The target is a glycosyltransferase family 2 protein from Pistricoccus aurantiacus, and the starting design is a 92-residue minibinder.

Target sequence: MNGYCVIIDAHLLEPRLLRCLAMVRRVFRSHVSQVELNLVAKTRSDELEKIARYFNARLEIINQPTAGARLNAAARDTTQELLVFPGHCGRFKKNALVRNRELFKERGWDAAVLSPQEKGLFERFNRLWLRQDSQPLSTLCVSREWFERIGGFDAQLEASAYQDLLSRLLACNAHVIELAL

Starting design: DDDFVVEVERDDDDYEIYIALADEDDDDGRPLAFAYFLYGPDGDAALELARRDDDDGEISAYNIDFFDVDEVDDDLDSLIEFVIRAVRAFLR

Predicted structure:
Amino acid sequence: MNGYCVIIDAHLLEPRLLRCLAMVRRVFRSHVSQVELNLVAKTRSDELEKIARYFNARLEIINQPTAGARLNAAARDTTQELLVFPGHCGRFKKNALVRNRELFKERGWDAAVLSPQEKGLFERFNRLWLRQDSQPLSTLCVSREWFERIGGFDAQLEASAYQDLLSRLLACNAHVIELAL
Amino acid sequence: DDDFVVEVERDDDDYEIYIALADEDDDDGRPLAFAYFLYGPDGDAALELARRDDDDGEISAYNIDFFDVDEVDDDLDSLIEFVIRAVRAFLR
Repeated sequence: MNGYCVIIDAHLLEPRLLRCLAMVRRVFRSHVSQVELNLVAKTRSDELEKIARYFNARLEIINQPTAGARLNAAARDTTQELLVFPGHCGRFKKNALVRNRELFKERGWDAAVLSPQEKGLFERFNRLWLRQDSQPLSTLCVSREWFERIGGFDAQLEASAYQDLLSRLLACNAHVIELAL
Repeated sequence: DDDFVVEVERDDDDYEIYIALADEDDDDGRPLAFAYFLYGPDGDAALELARRDDDDGEISAYNIDFFDVDEVDDDLDSLIEFVIRAVRAFLR
């Protein structure tokens, strides 16, 4: 199995970057050798280097203006069969991506939307904090085949790049599943 | 304290502490600041802090710091107090 490439844009996920990275580490703790974690940023900083070391992430500096463009460039530099783009969502259970991978083997899905239920007062405060789209981003897992087939993210978009990608996958009849966690 | 909302999650050996400074005067219920603190047995701790500008609601400050776990007490109440003190210092 080629494993997962998890790609996180540091700017898109502010102010939840640390929480997102902690969630990814927790979910993949027992499969760390099968996961490549890429942290993407526009400019290098000492803080980003410390973050990358703490989570054993590869730090990639991509000076593109939008999250869609940065995520596309980061994905292009990888080879894993499955691409994961974490969102602002709350917690996943620690076996969520294992279950998603099992379904990939059984059904051959092309993309998966991982939508954890909102929990606690802090999650509600985080949703109110964002303001831009008023909805937290769901985590998207997409086969590389389909990601490349539809041209990846729209390079002009920020947070809405995720919904745009999902909409185009659905319009092209990709096999999309949703896992409520 | 008066305006702090605290939520704690424990997963195996890790603590995750979420603290928000509520703003009861905000029409939308948005917090003035929040913190996420990760504390684990691996010997490292990390703290993420963000605050908003009162006037426009945009994020006005954002910081991630790392600590040796030996620099903080290891009981939950002390960890919560540590994070609250950090939020108060961040707001100055």

All structures and outcomes here are model-based predictions, with no experiment behind them.

The binder lays five strands across a largely helical site. Its V5, A20, P31 and F34 meet a hydrophobic patch around target F122, F125 and W129. Binder Y36, A46 and E48 surround target L18, while binder L38 and F66 reach target Y54. Acidic residues along one edge pair with target R26, R29, R91 and K94. Each step makes one or more replacements in the binder and compares the result with the working design, the best so far.

The first step is E48->R, which is predicted to leave the working design the far better binder. E48, on strand 4, packs against target R16 and L18 and hydrogen-bonds to the backbone of L17 and L18. A carboxylate suits backbone NH groups, whereas arginine cannot accept their hydrogen bonds and brings positive charge near R16. That may be why the variant finds no reliable placement.

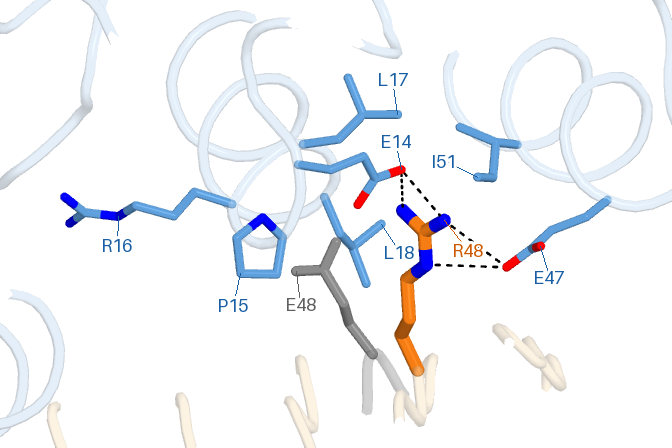
E48->R near target R16, L17 and L18, with the old side chain gray, the new one orange and target residues blue. The close-ups each come from a single predicted structure, whose polar contacts are dashed; a bond that most other predictions lack is treated as absent in the text.

The D14->E/Y36->K/E48->Q variant loses much of its predicted affinity. Originally, binder D14 pairs with target R29, and Y36 lies against target L18, R19 and A22. No dependable pose emerges to show new contacts. Lysine beside R19 and the loss of E48's charge are both plausible causes, but they cannot be separated.

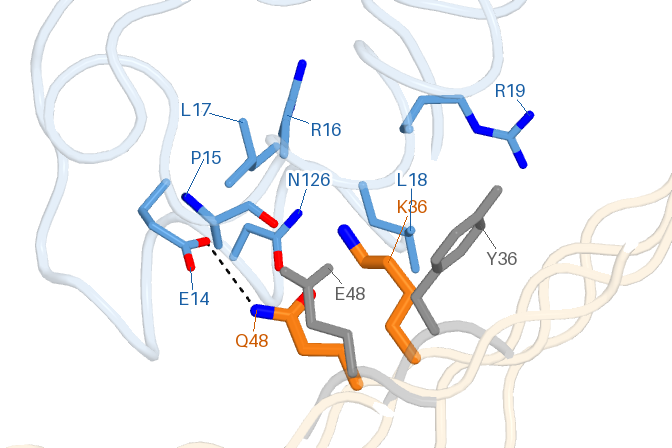
E48->Q and Y36->K near target R16, L17, L18 and R19.

Applied to the working design, A46->M strongly disfavors binding in the model. The strand 4 alanine touches target L18, and methionine reaches Y54 as well. However, binder E48 loses its backbone hydrogen bonds and its contact with target R16. The extra bulk seems to dislodge a more valuable neighbor.

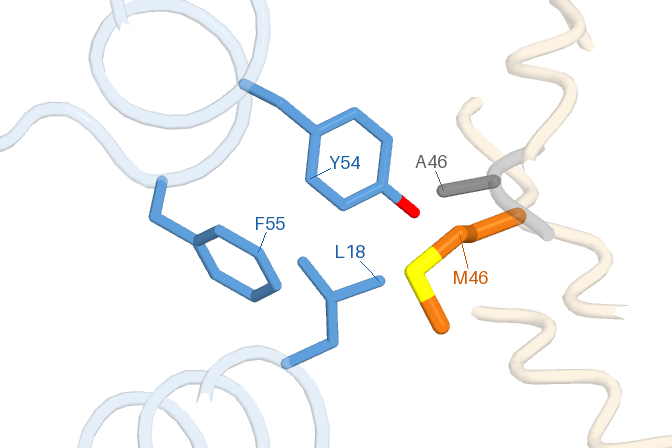
A46->M beside target L18, Y54 and F55.

The E7->Q/E9->G/R52->E variant should bind less tightly than the working design. On strand 1, Q7 rests against target F122 where E7 hydrogen-bonded to its backbone, and G9 forfeits the salt bridge to target R91. E52 drops the arginine's contact with target W129. Any of these losses could contribute.

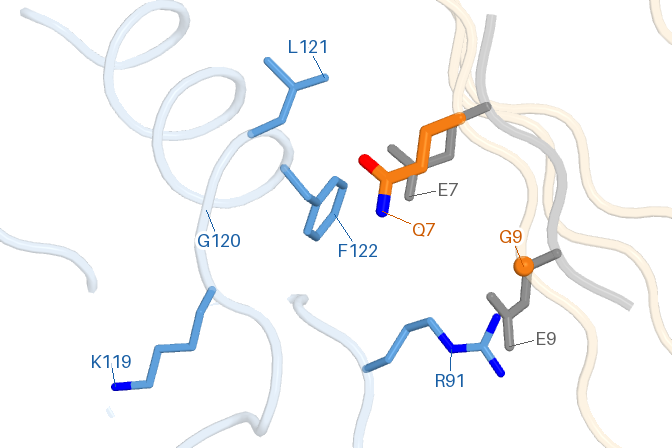
E7->Q and E9->G near target R91, L121 and F122.

With E7->K/L38->V/Y62->P, the working design is expected to remain much the stronger binder. The original residues meet the target at the F122 backbone, at Y54 and F55, and at E14 and P15, respectively. The variant has no convincing bound arrangement. Charge reversal, a shorter hydrophobic side chain and a proline in strand 5 are all suspects.

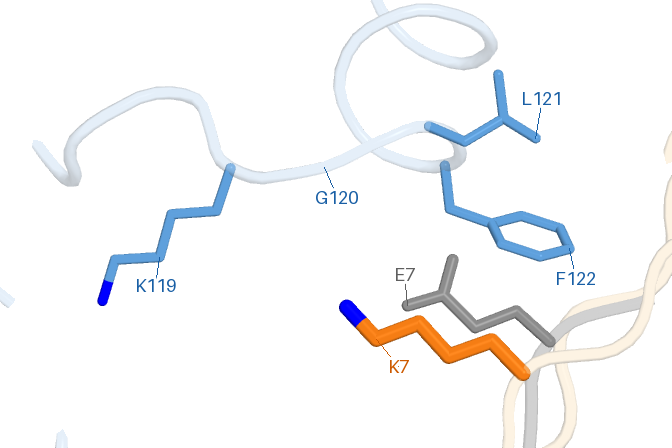
E7->K near target K119, G120, L121 and F122.

The A35->L variant suffers a large drop in computed affinity. A35, on strand 3, only grazes target F122, and the leucine variant cannot be placed reliably. The contacts do not explain this, though leucine may crowd the binder's own fold.

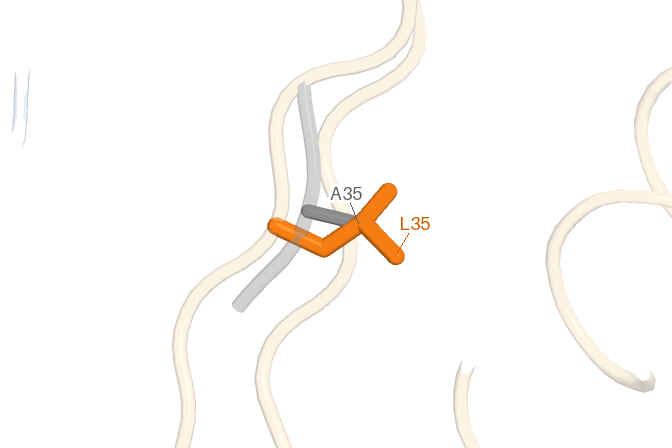
A35->L, with no target residue near enough to draw.

E16->Y is predicted to be binding-neutral. On strand 2, a salt bridge to target R26 gives way to tyrosine packing against the same arginine. Binder E9 picks up a salt bridge to R26, which may compensate. The working design keeps E16.

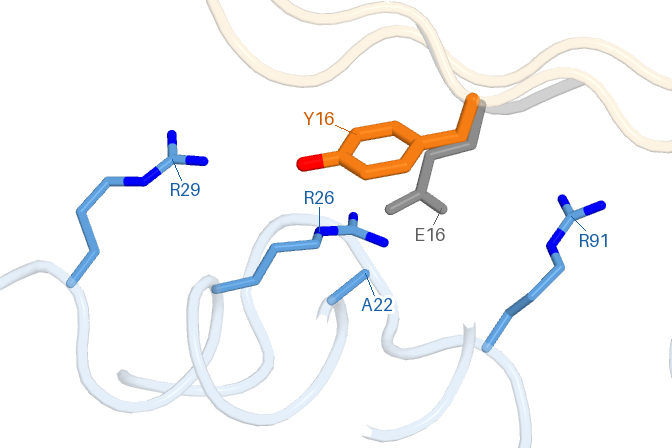
E16->Y near target A22, R26, R29 and R91.

The L47->V variant should bind about as well as the working design. Both side chains, on strand 4, merely brush target L18, so little seems to be at stake. Binder E48 adds a hydrogen bond to the target R19 backbone without evident benefit, and L47 stays.

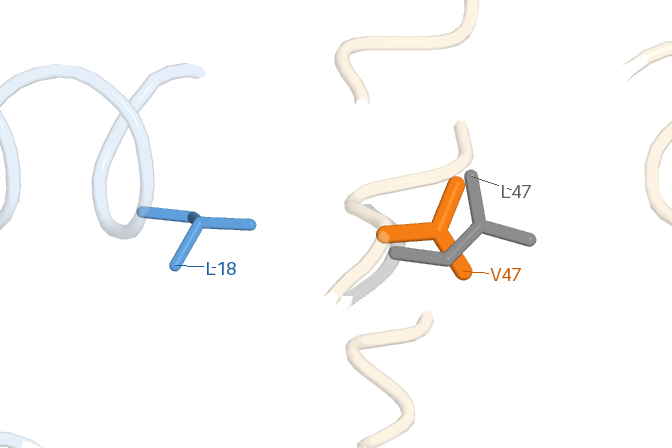
L47->V beside target L18.

If F34->M goes ahead, the model has the working design outperformed as a binder. The strand 3 phenylalanine touches target P15, F122 and W129, whereas methionine settles against F125, N126 and W129. Binder V5 and E7 now pack against F122, although E7 loses its hydrogen bond there, and Y62 gains one to the target L17 backbone. A flexible hydrophobic chain may fit among these aromatics better than a rigid ring. M34 is carried forward.

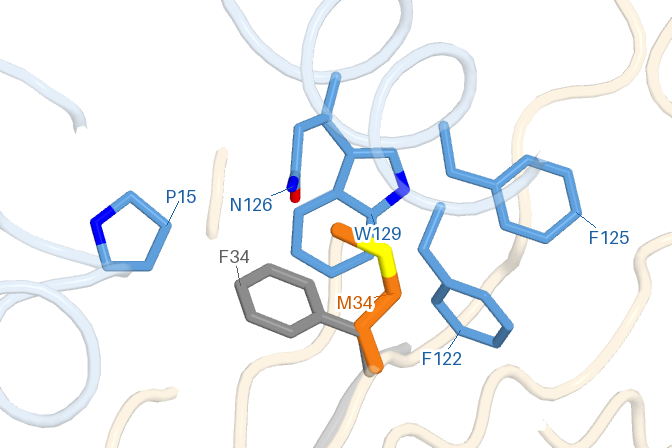
F34->M among target P15, F122, F125, N126 and W129.

The Y18->E variant keeps its predicted affinity. The strand 2 tyrosine lies against target R19, R91 and F122. Glutamate retains the F122 contact and forms salt bridges with target R16 and R19. Charge pairing apparently just offsets the lost ring, and the replacement is not adopted at this step.

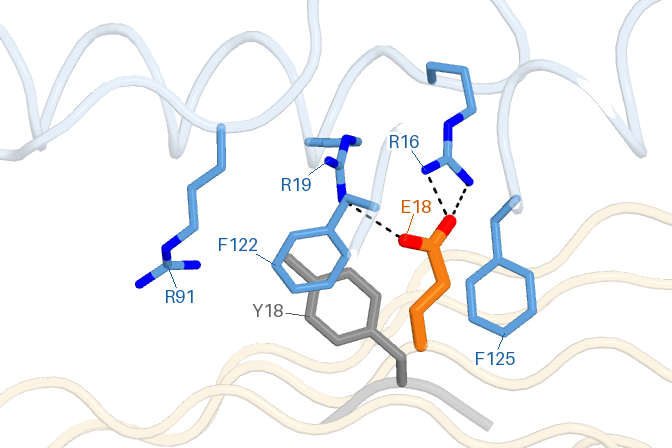
Y18->E near target R16, R19, R91 and F122.

Applied to the working design, D44->E makes little difference to modelled binding. Both loop residues lean on target Y54, and E44 adds a hydrogen bond to it through its own backbone. The longer side chain seems to offer little, so D44 remains.

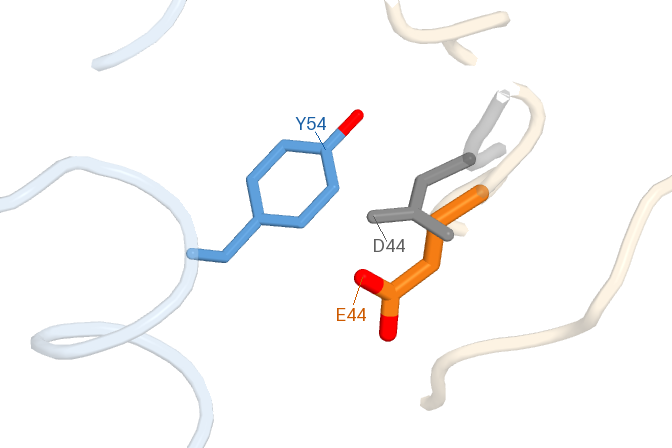
D44->E beside target Y54.

The D13->E variant should bind about as tightly as the working design. Neither loop residue holds a lasting contact with the target, and the charge is unchanged, which fits the result. D13 stays.

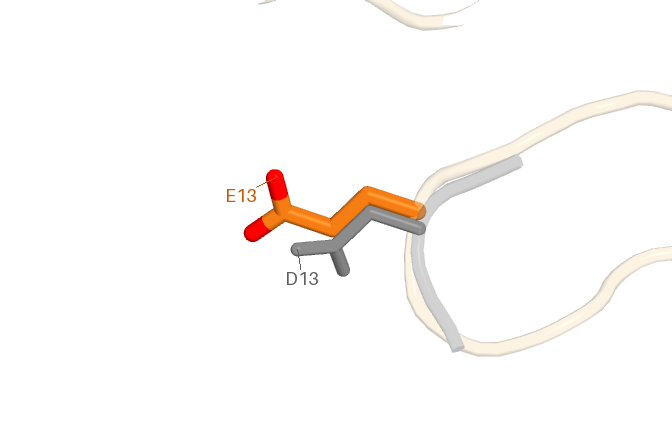
D13->E, with no target residue within drawing range.

With E58->D, the working design is expected to be matched as a binder. The loop glutamate skims target R131, and the shorter aspartate has no stable contact. Binder D11 switches from target R26 to R29, which binder D12 releases, suggesting that these charge pairs are interchangeable. E58 is retained.

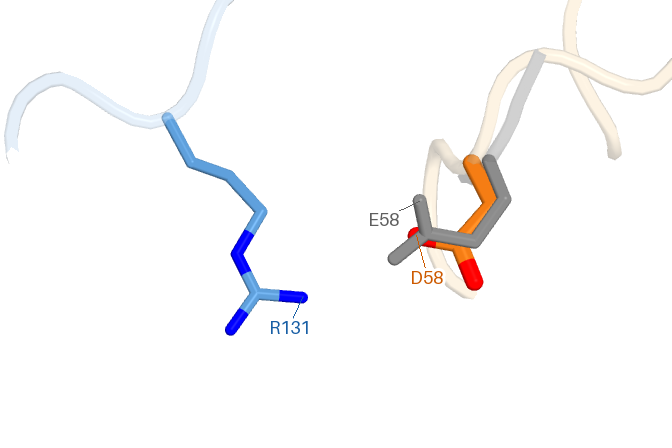
E58->D near target R131.

The E9->I/A20->L/Y36->M variant loses a great deal of computed affinity. I9 touches target R26 and R91 but lacks the salt bridge to R91. L20, on strand 2, meets the same target F122 and F125 as alanine did, and M36 keeps L18 and R19 but loses A22. Binder P31 also loses its backbone hydrogen bond to target W129. Lost charge, crowding or the missing ring could each be responsible.

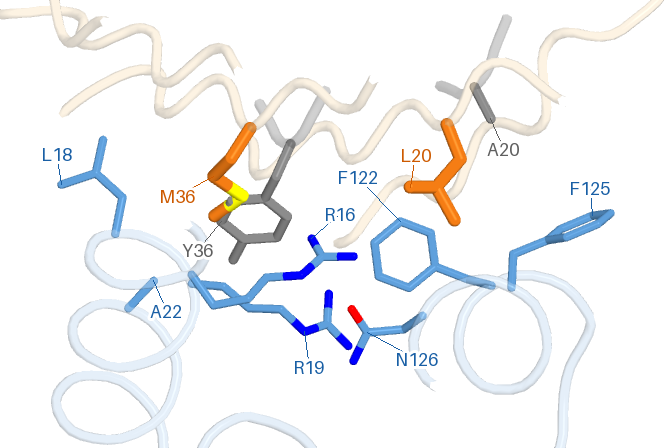
Y36->M and A20->L near target L18, R19, A22, F122 and F125.

Applied to the working design, Y18->E/Y36->F/G43->R favors binding in the prediction. E18 again pairs with target R16 and R19. F36 preserves the tyrosine's contacts with target L18, R19 and A22 without a hydroxyl, and binder L38 gains contact with L18. In a loop where glycine made no lasting contact, R43 lies against target Y54, though close to the like-charged R25. Y18->E alone was neutral, so the gain probably involves the other replacements or the combination. All three are carried forward.

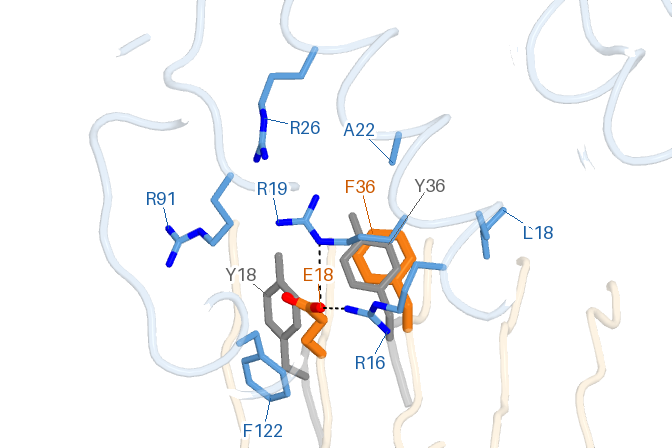
Y18->E and Y36->F near target R16, L18, R19, A22 and F122.

The D11->Q variant should bind as well as this working design. On strand 1, a salt bridge to target R29 is exchanged for packing against R26, and binder R52 regains contact with target W129. This charge pair appears dispensable, but with no gain D11 stays.

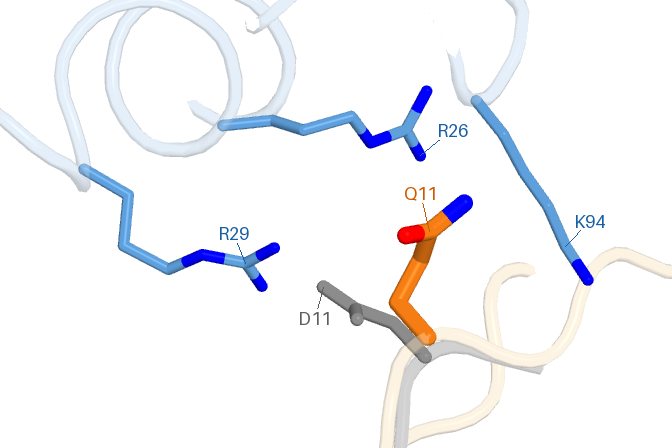
D11->Q near target R26, R29 and K94.

The best design overall carries Y18->E/F34->M/Y36->F/G43->R and is predicted to bind far better than the start.

Final design: DDDFVVEVERDDDDYEIEIALADEDDDDGRPLAMAFFLYGPDRDAALELARRDDDDGEISAYNIDFFDVDEVDDDLDSLIEFVIRAVRAFLR

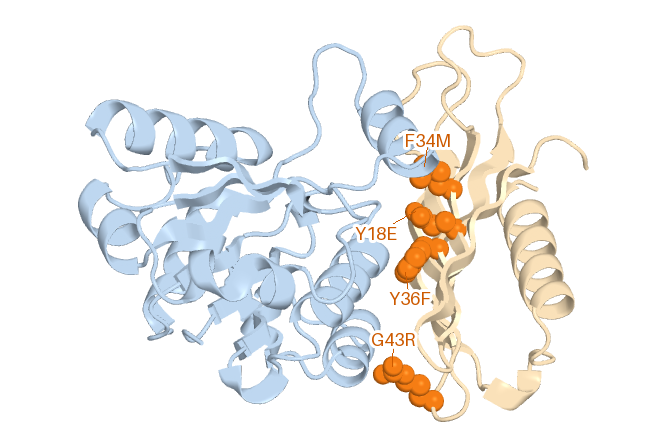
The final complex, with the target pale blue, the binder pale orange and the side chains that differ from the start as orange spheres.

For this target, the predictions favor hydrophobic packing that fits without crowding. Binder V5, A20, P31 and M34 cover the patch around target F122, F125 and W129, and methionine at 34 is the one individually demonstrated gain in the model. An aromatic ring at binder 36, leucine at 38 and a small residue at 46 surround target L18, while binder L38, R43 and F66 meet target Y54.

The predictions also favor glutamate at binder 48, holding the target backbone from L17 to R19, and an acidic edge facing the target's arginines. That edge tolerates single replacements at binder 11, 16 and 18, whereas both variants lacking E9 fare worse, albeit with other changes present. They disfavor arginine at binder 48 and added bulk at 35 or 46, and they offer little for conservative swaps in the outlying loops.